# Swapping residues in a minibinder against ribosomal protein uS9

The target is small ribosomal subunit protein uS9: MERIHATGRRKKSIARLFISKGKSEININSKSFEEYFPTAVSQFKLLQPLNLTNNLDQYSININVVGGGVNGQVEAIRLALAKALCVLNEENRKILKPDGLLTRDSRNVERKKYGRKKARKKFQFSKR

The starting binder is an 82-residue miniprotein: HELKEVLIAIAKQLIRLAPDEESREEFRRVLRKIKGSSPDDYYDIVRELASMLIRAAESDKNAGLIKFQLKILLRILEELRQ

Backbone model:
């Protein structure tokens, strides 16, 4: 395999990711990922798909990300990376899907549509 | 809050990849503690997770994944002390 392209979206963030064989590195907007996201939290989230599938330090990964804030960008990249890893090896889906790394969270399940106008005034969240 | 969500994610990953059922139950207990926590609790929770991972690292099963999680937790601890 020479080069795989994947995209991911989270909130207002859009990530385009290219993964290929070669020198092991991860670059984001022409900077190293450590320079672009310096906190441990951001780096953890960014690397989750690679770590879970034992693919750390195996690929050259180049990312262009735009829009949104830090968390949205990290999550958009994480989704794009998870998708790319599934293209590389479909068995990775078994590892990535249960942790929610292959879906955009909740797909706008907020009440953006007219839902149940006569639903109870509020959902009692703590009943369970 | 971003740190609480990361702690939840770490605990869930560790539950799934735990080397034995005893470790898995310990991680489940910690996950419940994280879900009910507030920012004042985070330092102690991160310390507890790190301690559990150090003990688990003696197993060579999933040692690489455990070392990655531990490295992240130790950096978070340092950030919280600042």
């Amino acid at each position: 395999m020479e080069r795989i392209h994947a995209t991911g979206r989270r909130k207002k963030s859009i990530a385009r990711l290219f993964i290929s064989k070669g020198k092991s590195e991860i670059n984001i907007n022409s900077k190293s990922f450590e320079e672009y996201f310096p906190t441990a939290v951001s780096q953890f989230k960014l690397l989750q798909p690679l770590n879970l599938t034992n693919n750390l330090d195996q690929y050259s990964i180049n990312i262009n990300v735009v829009g949104g804030g830090v968390n949205g960008q990290v999550e958009a990249i994480r989704l794009a990376l998870a998708k790319a890893l599934c293209v590389l090896n479909e068995e990775n889906r078994k590892i990535l899907k249960p942790d929610g790394l292959l879906t955009r969270d909740s797909r706008n399940v907020e009440r953006k549509k007219y839902g149940r106008k006569k639903a109870r005034k509020k959902f009692q969240f703590s009943k369970r | 809050h971003e740190l609480k969500e990361v702690l939840i994610a770490i605990a869930k990953q560790l539950i799934r990849l735990a080397p034995d059922e005893e470790s898995r139950e310990e991680f489940r207990r910690v996950l419940r503690k994280i879900k009910g926590s507030s920012p004042d609790d985070y330092y102690d929770i991160v310390r507890e997770l790190a301690s559990m991972l150090i003990r688990a690292a003696e197993s060579d099963k999933n040692a690489g994944l455990i070392k990655f999680q531990l490295k992240i937790l130790l950096r978070i601890l340092e950030e919280l002390r600042q």

The site is largely helical. Target V41, F44, L47 and L52 offer nonpolar surface, interspersed with polar target residues such as Q43, K45 and N51. From binder helix 1, V6, A9 and I10 rest against target F44, while binder E2 and R16 form salt bridges with target K45 and D99, respectively. From binder helix 4, F68 and I72 also meet target F44.

Every structure and binding effect here comes from computation, not measurement. Each swap changes the binder, and each mutant is compared with the parent sequence, the best design so far.

## The rim of the interface

Problem: Would E79->Q, in helix 4, be predicted to mature affinity?

Solution: No, predicted affinity erodes sharply. Binder E79 only grazes target T39 and A40, yet the mutant cannot be placed reliably on the target. Such light contact does not explain so large a loss.

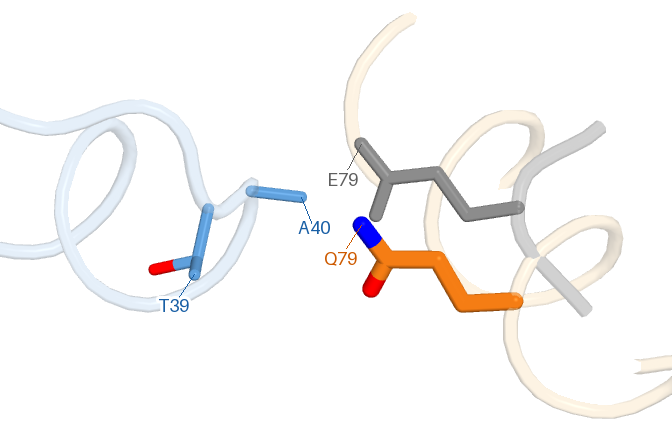
E79->Q beside target T39 and A40, with the old side chain gray, the new one orange and target residues blue. Throughout, dashed lines are the polar contacts of just the one model drawn; only those that persist from model to model count as bonds in the text.

Problem: Indicate whether R16->V, in helix 1, raises, lowers or preserves modelled binding.

Solution: It lowers it. Binder R16 pairs with target D99, and with valine the docking becomes uncertain. A short, neutral side chain cannot form that salt bridge, which may account for the loss.

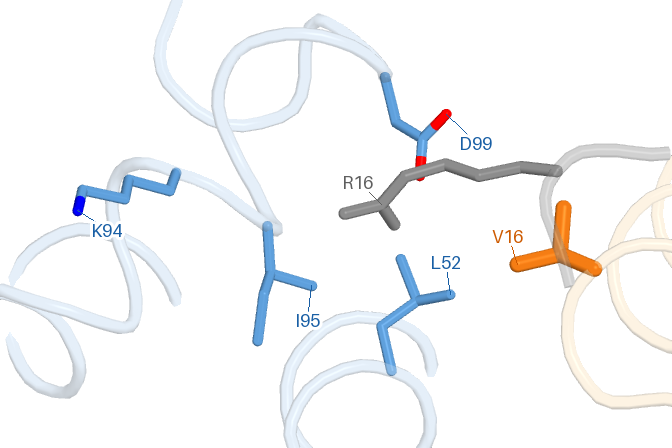
R16->V with target L52, K94, I95 and D99.

Problem: Rank Q13->K, in helix 1, against the parent sequence: which is expected to bind more strongly?

Solution: The parent, by a wide predicted margin. Binder Q13 lies against target L52, whereas the mutant finds no dependable binding mode. A positive charge may be poorly tolerated beside that leucine.

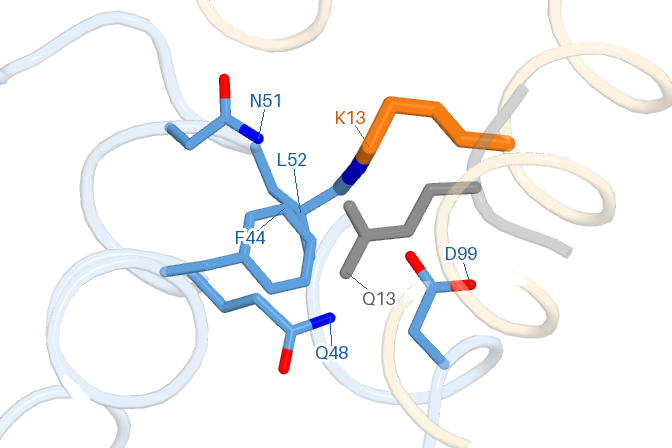
Q13->K with target F44, Q48, N51, L52 and D99.

## Around target N51 and F44

Problem: Would L65->Q, in helix 4, count as affinity-maturing in the model?

Solution: Yes, predicted affinity improves. Binder L65 simply leans on target N51. Glutamine keeps that contact, reaches target N54 and hydrogen-bonds to the backbone of target N51 and L52. An amide seems better suited than a hydrocarbon to this accessible backbone. The mutant becomes the parent sequence.

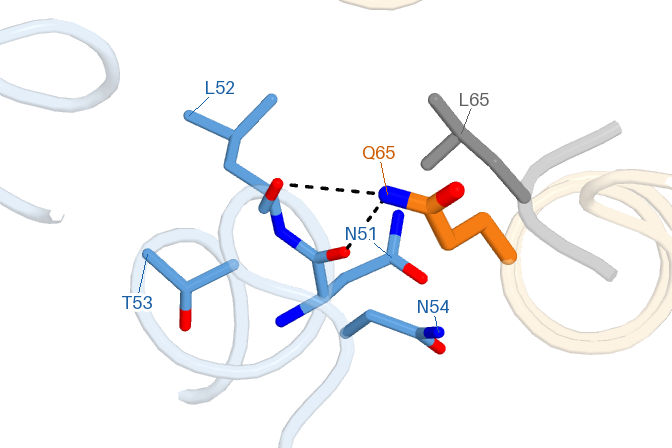
L65->Q with target N51, L52, T53 and N54.

Problem: Do R16->L in helix 1 and F68->R in helix 4 together raise, lower or preserve predicted binding?

Solution: They lower it greatly, and no convincing complex forms. The pair removes both the salt bridge to target D99 and the ring lying against target F44, L47, N51 and L56. Either loss could contribute.

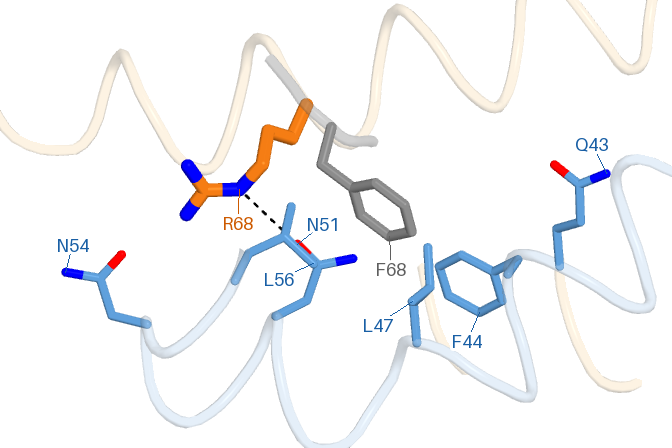
F68->R with target F44, L47, N51 and L56.

Problem: Which is predicted to bind more strongly, the helix 1 mutant I10->Y or the parent sequence?

Solution: The parent, by far. Binder I10 nestles against target F44, while the mutant has no reliable placement. A bulky, hydroxyl-bearing ring probably fits poorly in the space isoleucine fills.

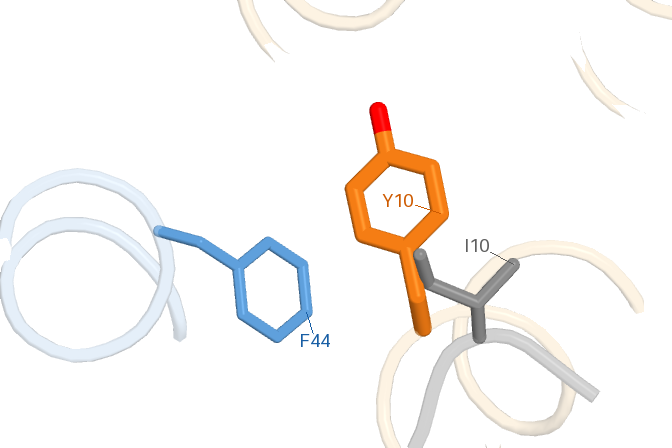
I10->Y beside target F44.

Problem: Would Q69->N, in helix 4, be expected to mature affinity?

Solution: Yes, computed affinity rises. Binder Q69 only brushes target F44 and N51, but asparagine hydrogen-bonds to target N51. Shortening the side chain by a methylene apparently positions the same amide better. The swap is carried forward.

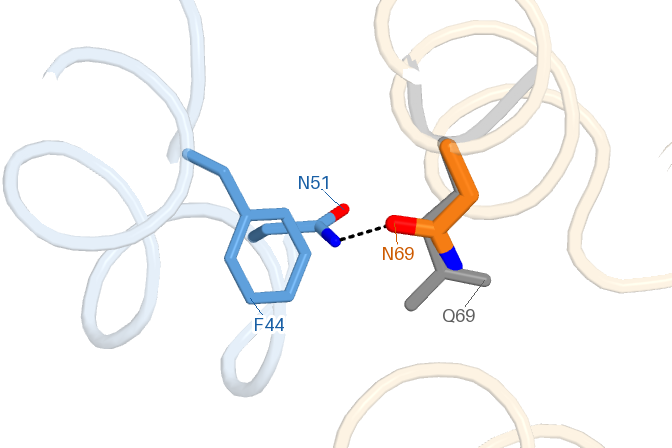
Q69->N with target F44 and N51.

## Helix 1 and target V41

Problem: Indicate whether E2->K with V6->T raises, lowers or preserves computed binding.

Solution: The pair lowers it. Binder E2 forms a salt bridge with target K45, whereas lysine merely skims target V41 and N71. Threonine retains valine's contacts with target V41 and F44, but brings a hydroxyl to a nonpolar patch. Binder N69 also loses its hydrogen bond to target N51. Neither swap can be singled out.

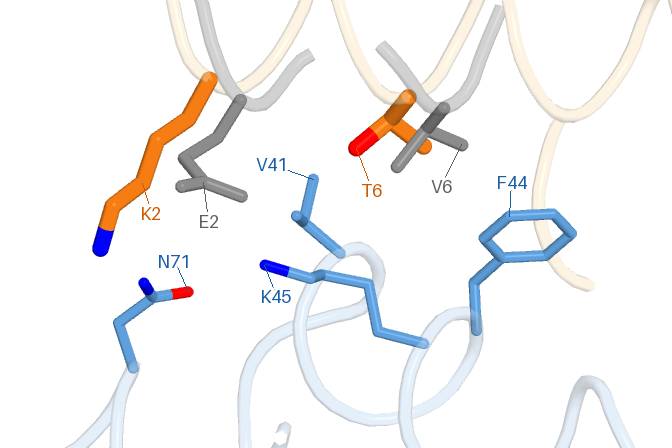
E2->K and V6->T with target V41, F44, K45 and N71.

Problem: Rank L3->I against the parent sequence for predicted binding.

Solution: They look equivalent. Both isomers make only glancing contact with target V41. Binder Q65 loses its hydrogen bond to the target L52 backbone, at no evident cost. The parent sequence stays.

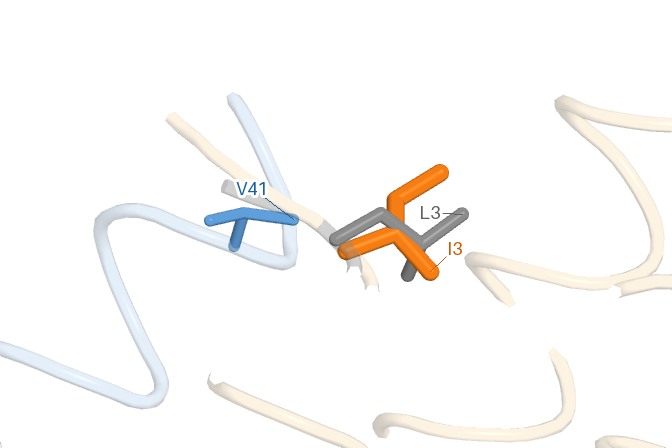
L3->I beside target V41.

## Helix 4 and a binder loop

Problem: Would I72->V, in helix 4, be predicted to mature affinity?

Solution: No, it erodes modelled affinity. Both side chains touch target F44, but valine is a carbon smaller and presumably fills the space less snugly.

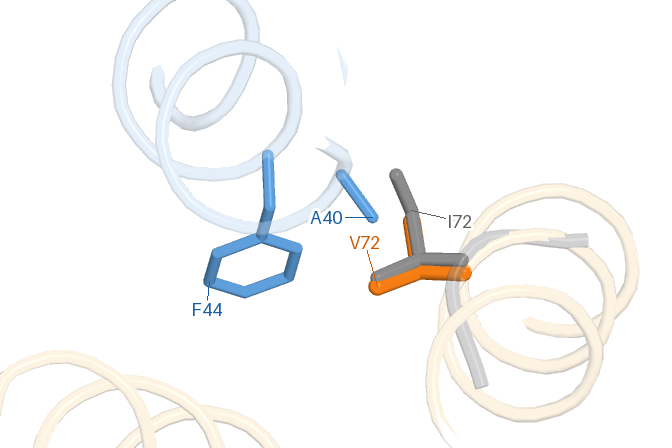
I72->V with target A40 and F44.

Problem: Do E2->Q in helix 1 and F68->L in helix 4 raise, lower or preserve predicted binding?

Solution: Together they lower it. Glutamine trades the salt bridge with target K45 for hydrogen bonds to target K45 and N71. Leucine still meets target L47, N51 and L56 but loses target F44. Binder Q65 also gives up its bond to the target L52 backbone. This mutant alone cannot separate the swaps.

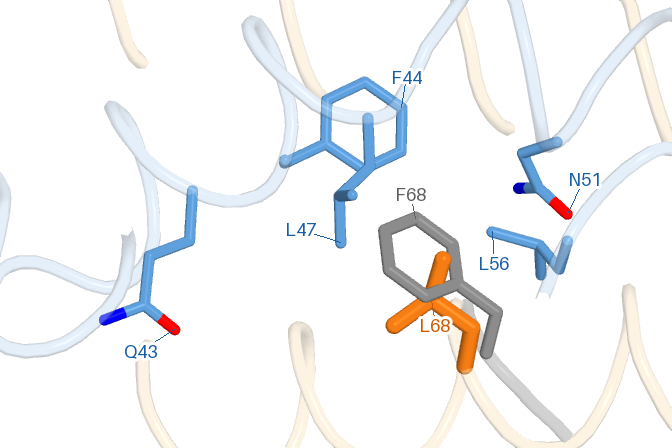
F68->L with target Q43, F44, L47, N51 and L56.

Problem: Rank F68->L alone against the parent sequence: which binds more strongly in the model?

Solution: The parent, by a large margin. Leucine again misses target F44 while keeping the other contacts, suggesting that ring-to-ring packing matters. The drop is steeper than with E2->Q present, so that swap may partly compensate.

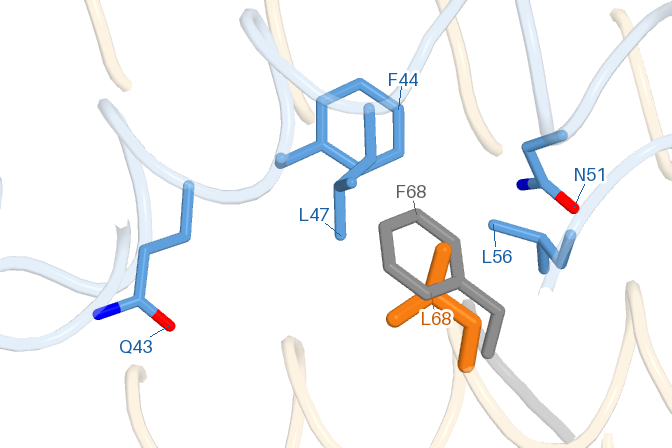
F68->L amid target F44, L47, N51 and L56.

Problem: Would E2->R with F68->D be expected to mature affinity?

Solution: No, predicted affinity falls steeply, and the binder's placement becomes uncertain. Arginine reverses the charge that pairs with target K45, while aspartate replaces the ring against target F44, L47 and L56 with a small acid. Both look unfavorable, though their shares are unknown.

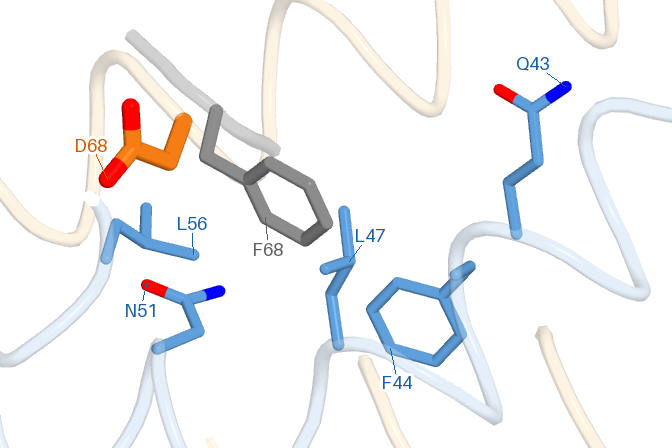
F68->D with target F44, L47, N51 and L56.

Problem: Indicate whether S59->P, in a binder loop, raises, lowers or preserves modelled binding.

Solution: It raises it. Neither residue touches the target consistently, although binder E2 gains a hydrogen bond to target N71. Proline may stiffen the loop in a useful shape, but local contacts offer no explanation. The swap joins the parent sequence.

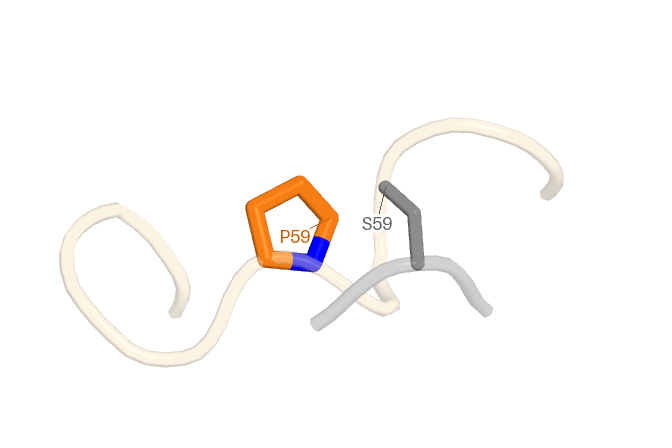
S59->P, with the old binder laid onto the new pose and no target residue near enough to draw.

Problem: Which is expected to bind more strongly, the parent sequence or the helix 4 mutant carrying Q65->Y and F68->Q?

Solution: The parent is predicted to be far stronger. The mutant has no trustworthy docked arrangement. It lacks both the amide that bonds to the backbone of target N51 and L52 and the ring that meets target F44 and L47.

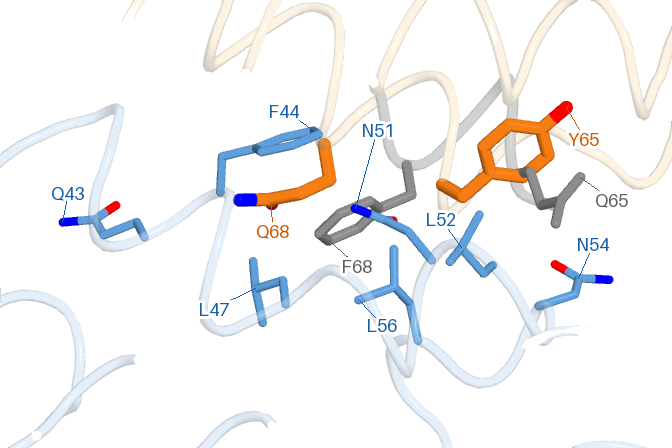
Q65->Y and F68->Q with target F44, L47, N51, L52 and N54.

Problem: Would F68->Q alone count as affinity-maturing in the model?

Solution: No, it erodes predicted affinity. Glutamine holds on to target N51 and L56 but not the nonpolar target F44 and L47. Hydrogen bonds from binder E2 to target N71 and from binder E79 to the target A40 backbone also disappear. The milder loss suggests that Q65->Y adds harm in the preceding pair. The contacts do not explain why leucine costs more than glutamine here.

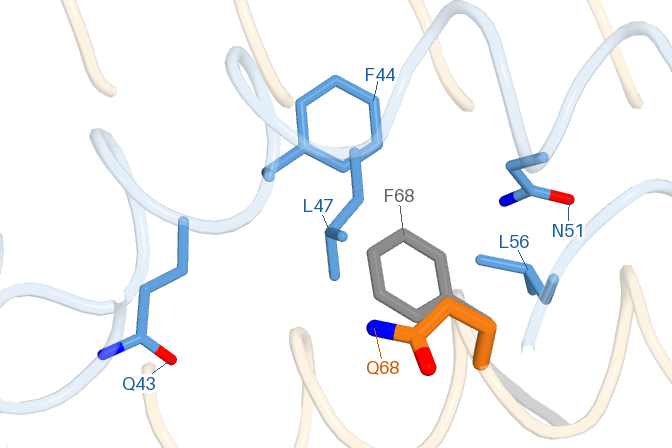
F68->Q with target F44, L47, N51 and L56.

## Along target E34 to Q43

Problem: Does R75->M, in helix 4, raise, lower or preserve computed binding?

Solution: It raises it. Binder R75 touches target A40 and hydrogen-bonds to target Q43 and the target P38 backbone. Methionine instead lies along target T39, A40 and Q43.

Other contacts shift too. Binder K71 gains a salt bridge with target E34, binder I72 reaches target Q43, and binder Q13 leaves target L52 to bond with the target N51 backbone. Binder E2 loses its bond to target N71, while binder E5 no longer sits near the like charge of target E75. The gain may reflect this resettling as much as methionine's flexible, nonpolar fit. The swap is kept.

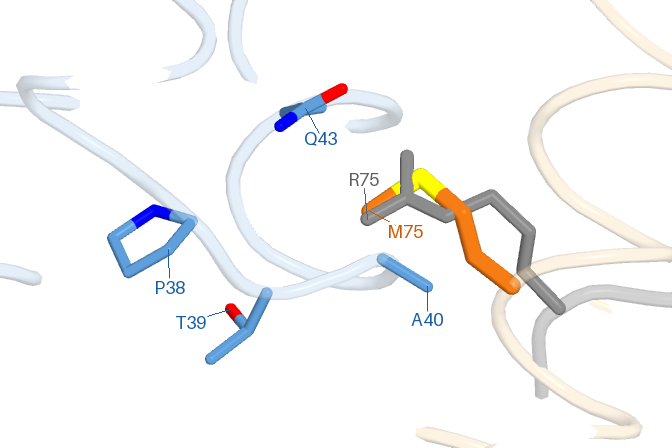
R75->M with target P38, T39, A40 and Q43.

Problem: Rank L3->Y in helix 1 plus V30->A in helix 2 against the parent sequence for predicted binding.

Solution: The mutant appears stronger and becomes the parent sequence. Tyrosine settles against target V41, which leucine scarcely reaches. Binder position 30 has no lasting target contact before or after. The larger ring is a plausible contributor, but an indirect effect of alanine cannot be excluded.

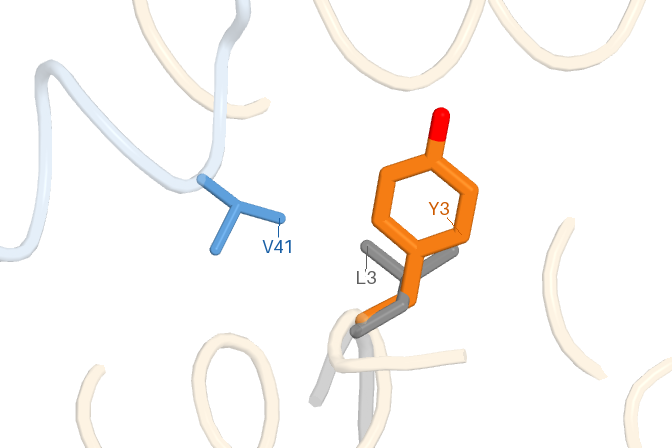
L3->Y beside target V41.

Problem: Would Q13->L in helix 1 with K71->R in helix 4 be predicted to mature affinity?

Solution: No, modelled affinity stays about flat, and the parent sequence stands. Leucine forfeits the hydrogen bond to the target N51 backbone and only grazes that residue, while arginine maintains the salt bridge with target E34. The swaps may each be neutral or may offset one another.

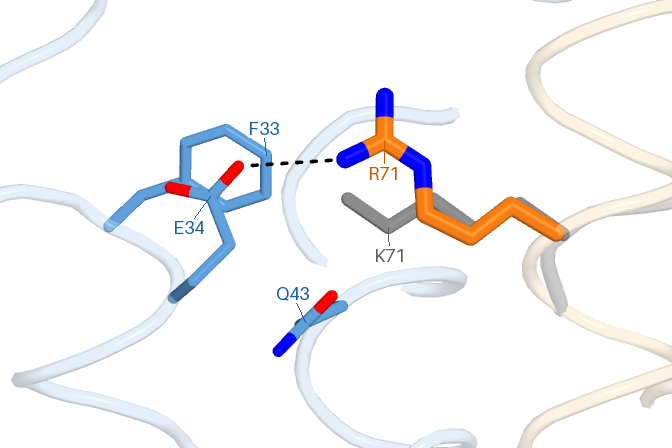
K71->R with target F33, E34 and Q43.

## The whole interface

The best design carries L3->Y, V30->A, S59->P, L65->Q, Q69->N and R75->M. It is predicted to bind far better than the starting binder, with a confidently modelled interface.

Its sequence is: HEYKEVLIAIAKQLIRLAPDEESREEFRRALRKIKGSSPDDYYDIVRELASMLIRAAEPDKNAGQIKFNLKILLMILEELRQ

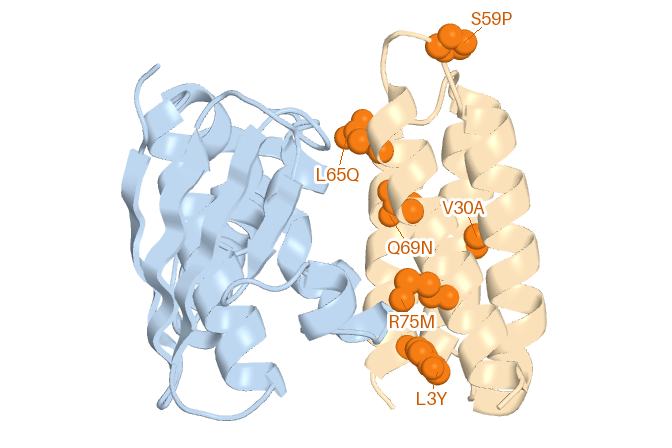
The final complex, with the target pale blue, the binder pale orange and side chains that differ from the start as orange spheres.

The predictions favor a closely fitted nonpolar core around target F44, built from binder V6, A9, I10, F68 and I72. Every mutant lacking binder F68 fares worse, as do those with a bulky tyrosine at binder position 10 or a smaller valine at 72.

Around target N51, they favor neutral amides: binder Q13 and Q65 for its backbone, and the shorter binder N69 alongside. Near target T39, A40 and Q43, methionine is preferred to arginine at binder position 75. A positive side chain at binder position 71 complements target E34, and proline suits the binder loop at 59. Binder Y3 covers target V41, though its benefit is seen only together with binder A30.

At the rim, the predictions argue against lysine at binder position 13, valine at 16 and glutamine at 79, each of which leaves the starting binder without a reliable placement on the target.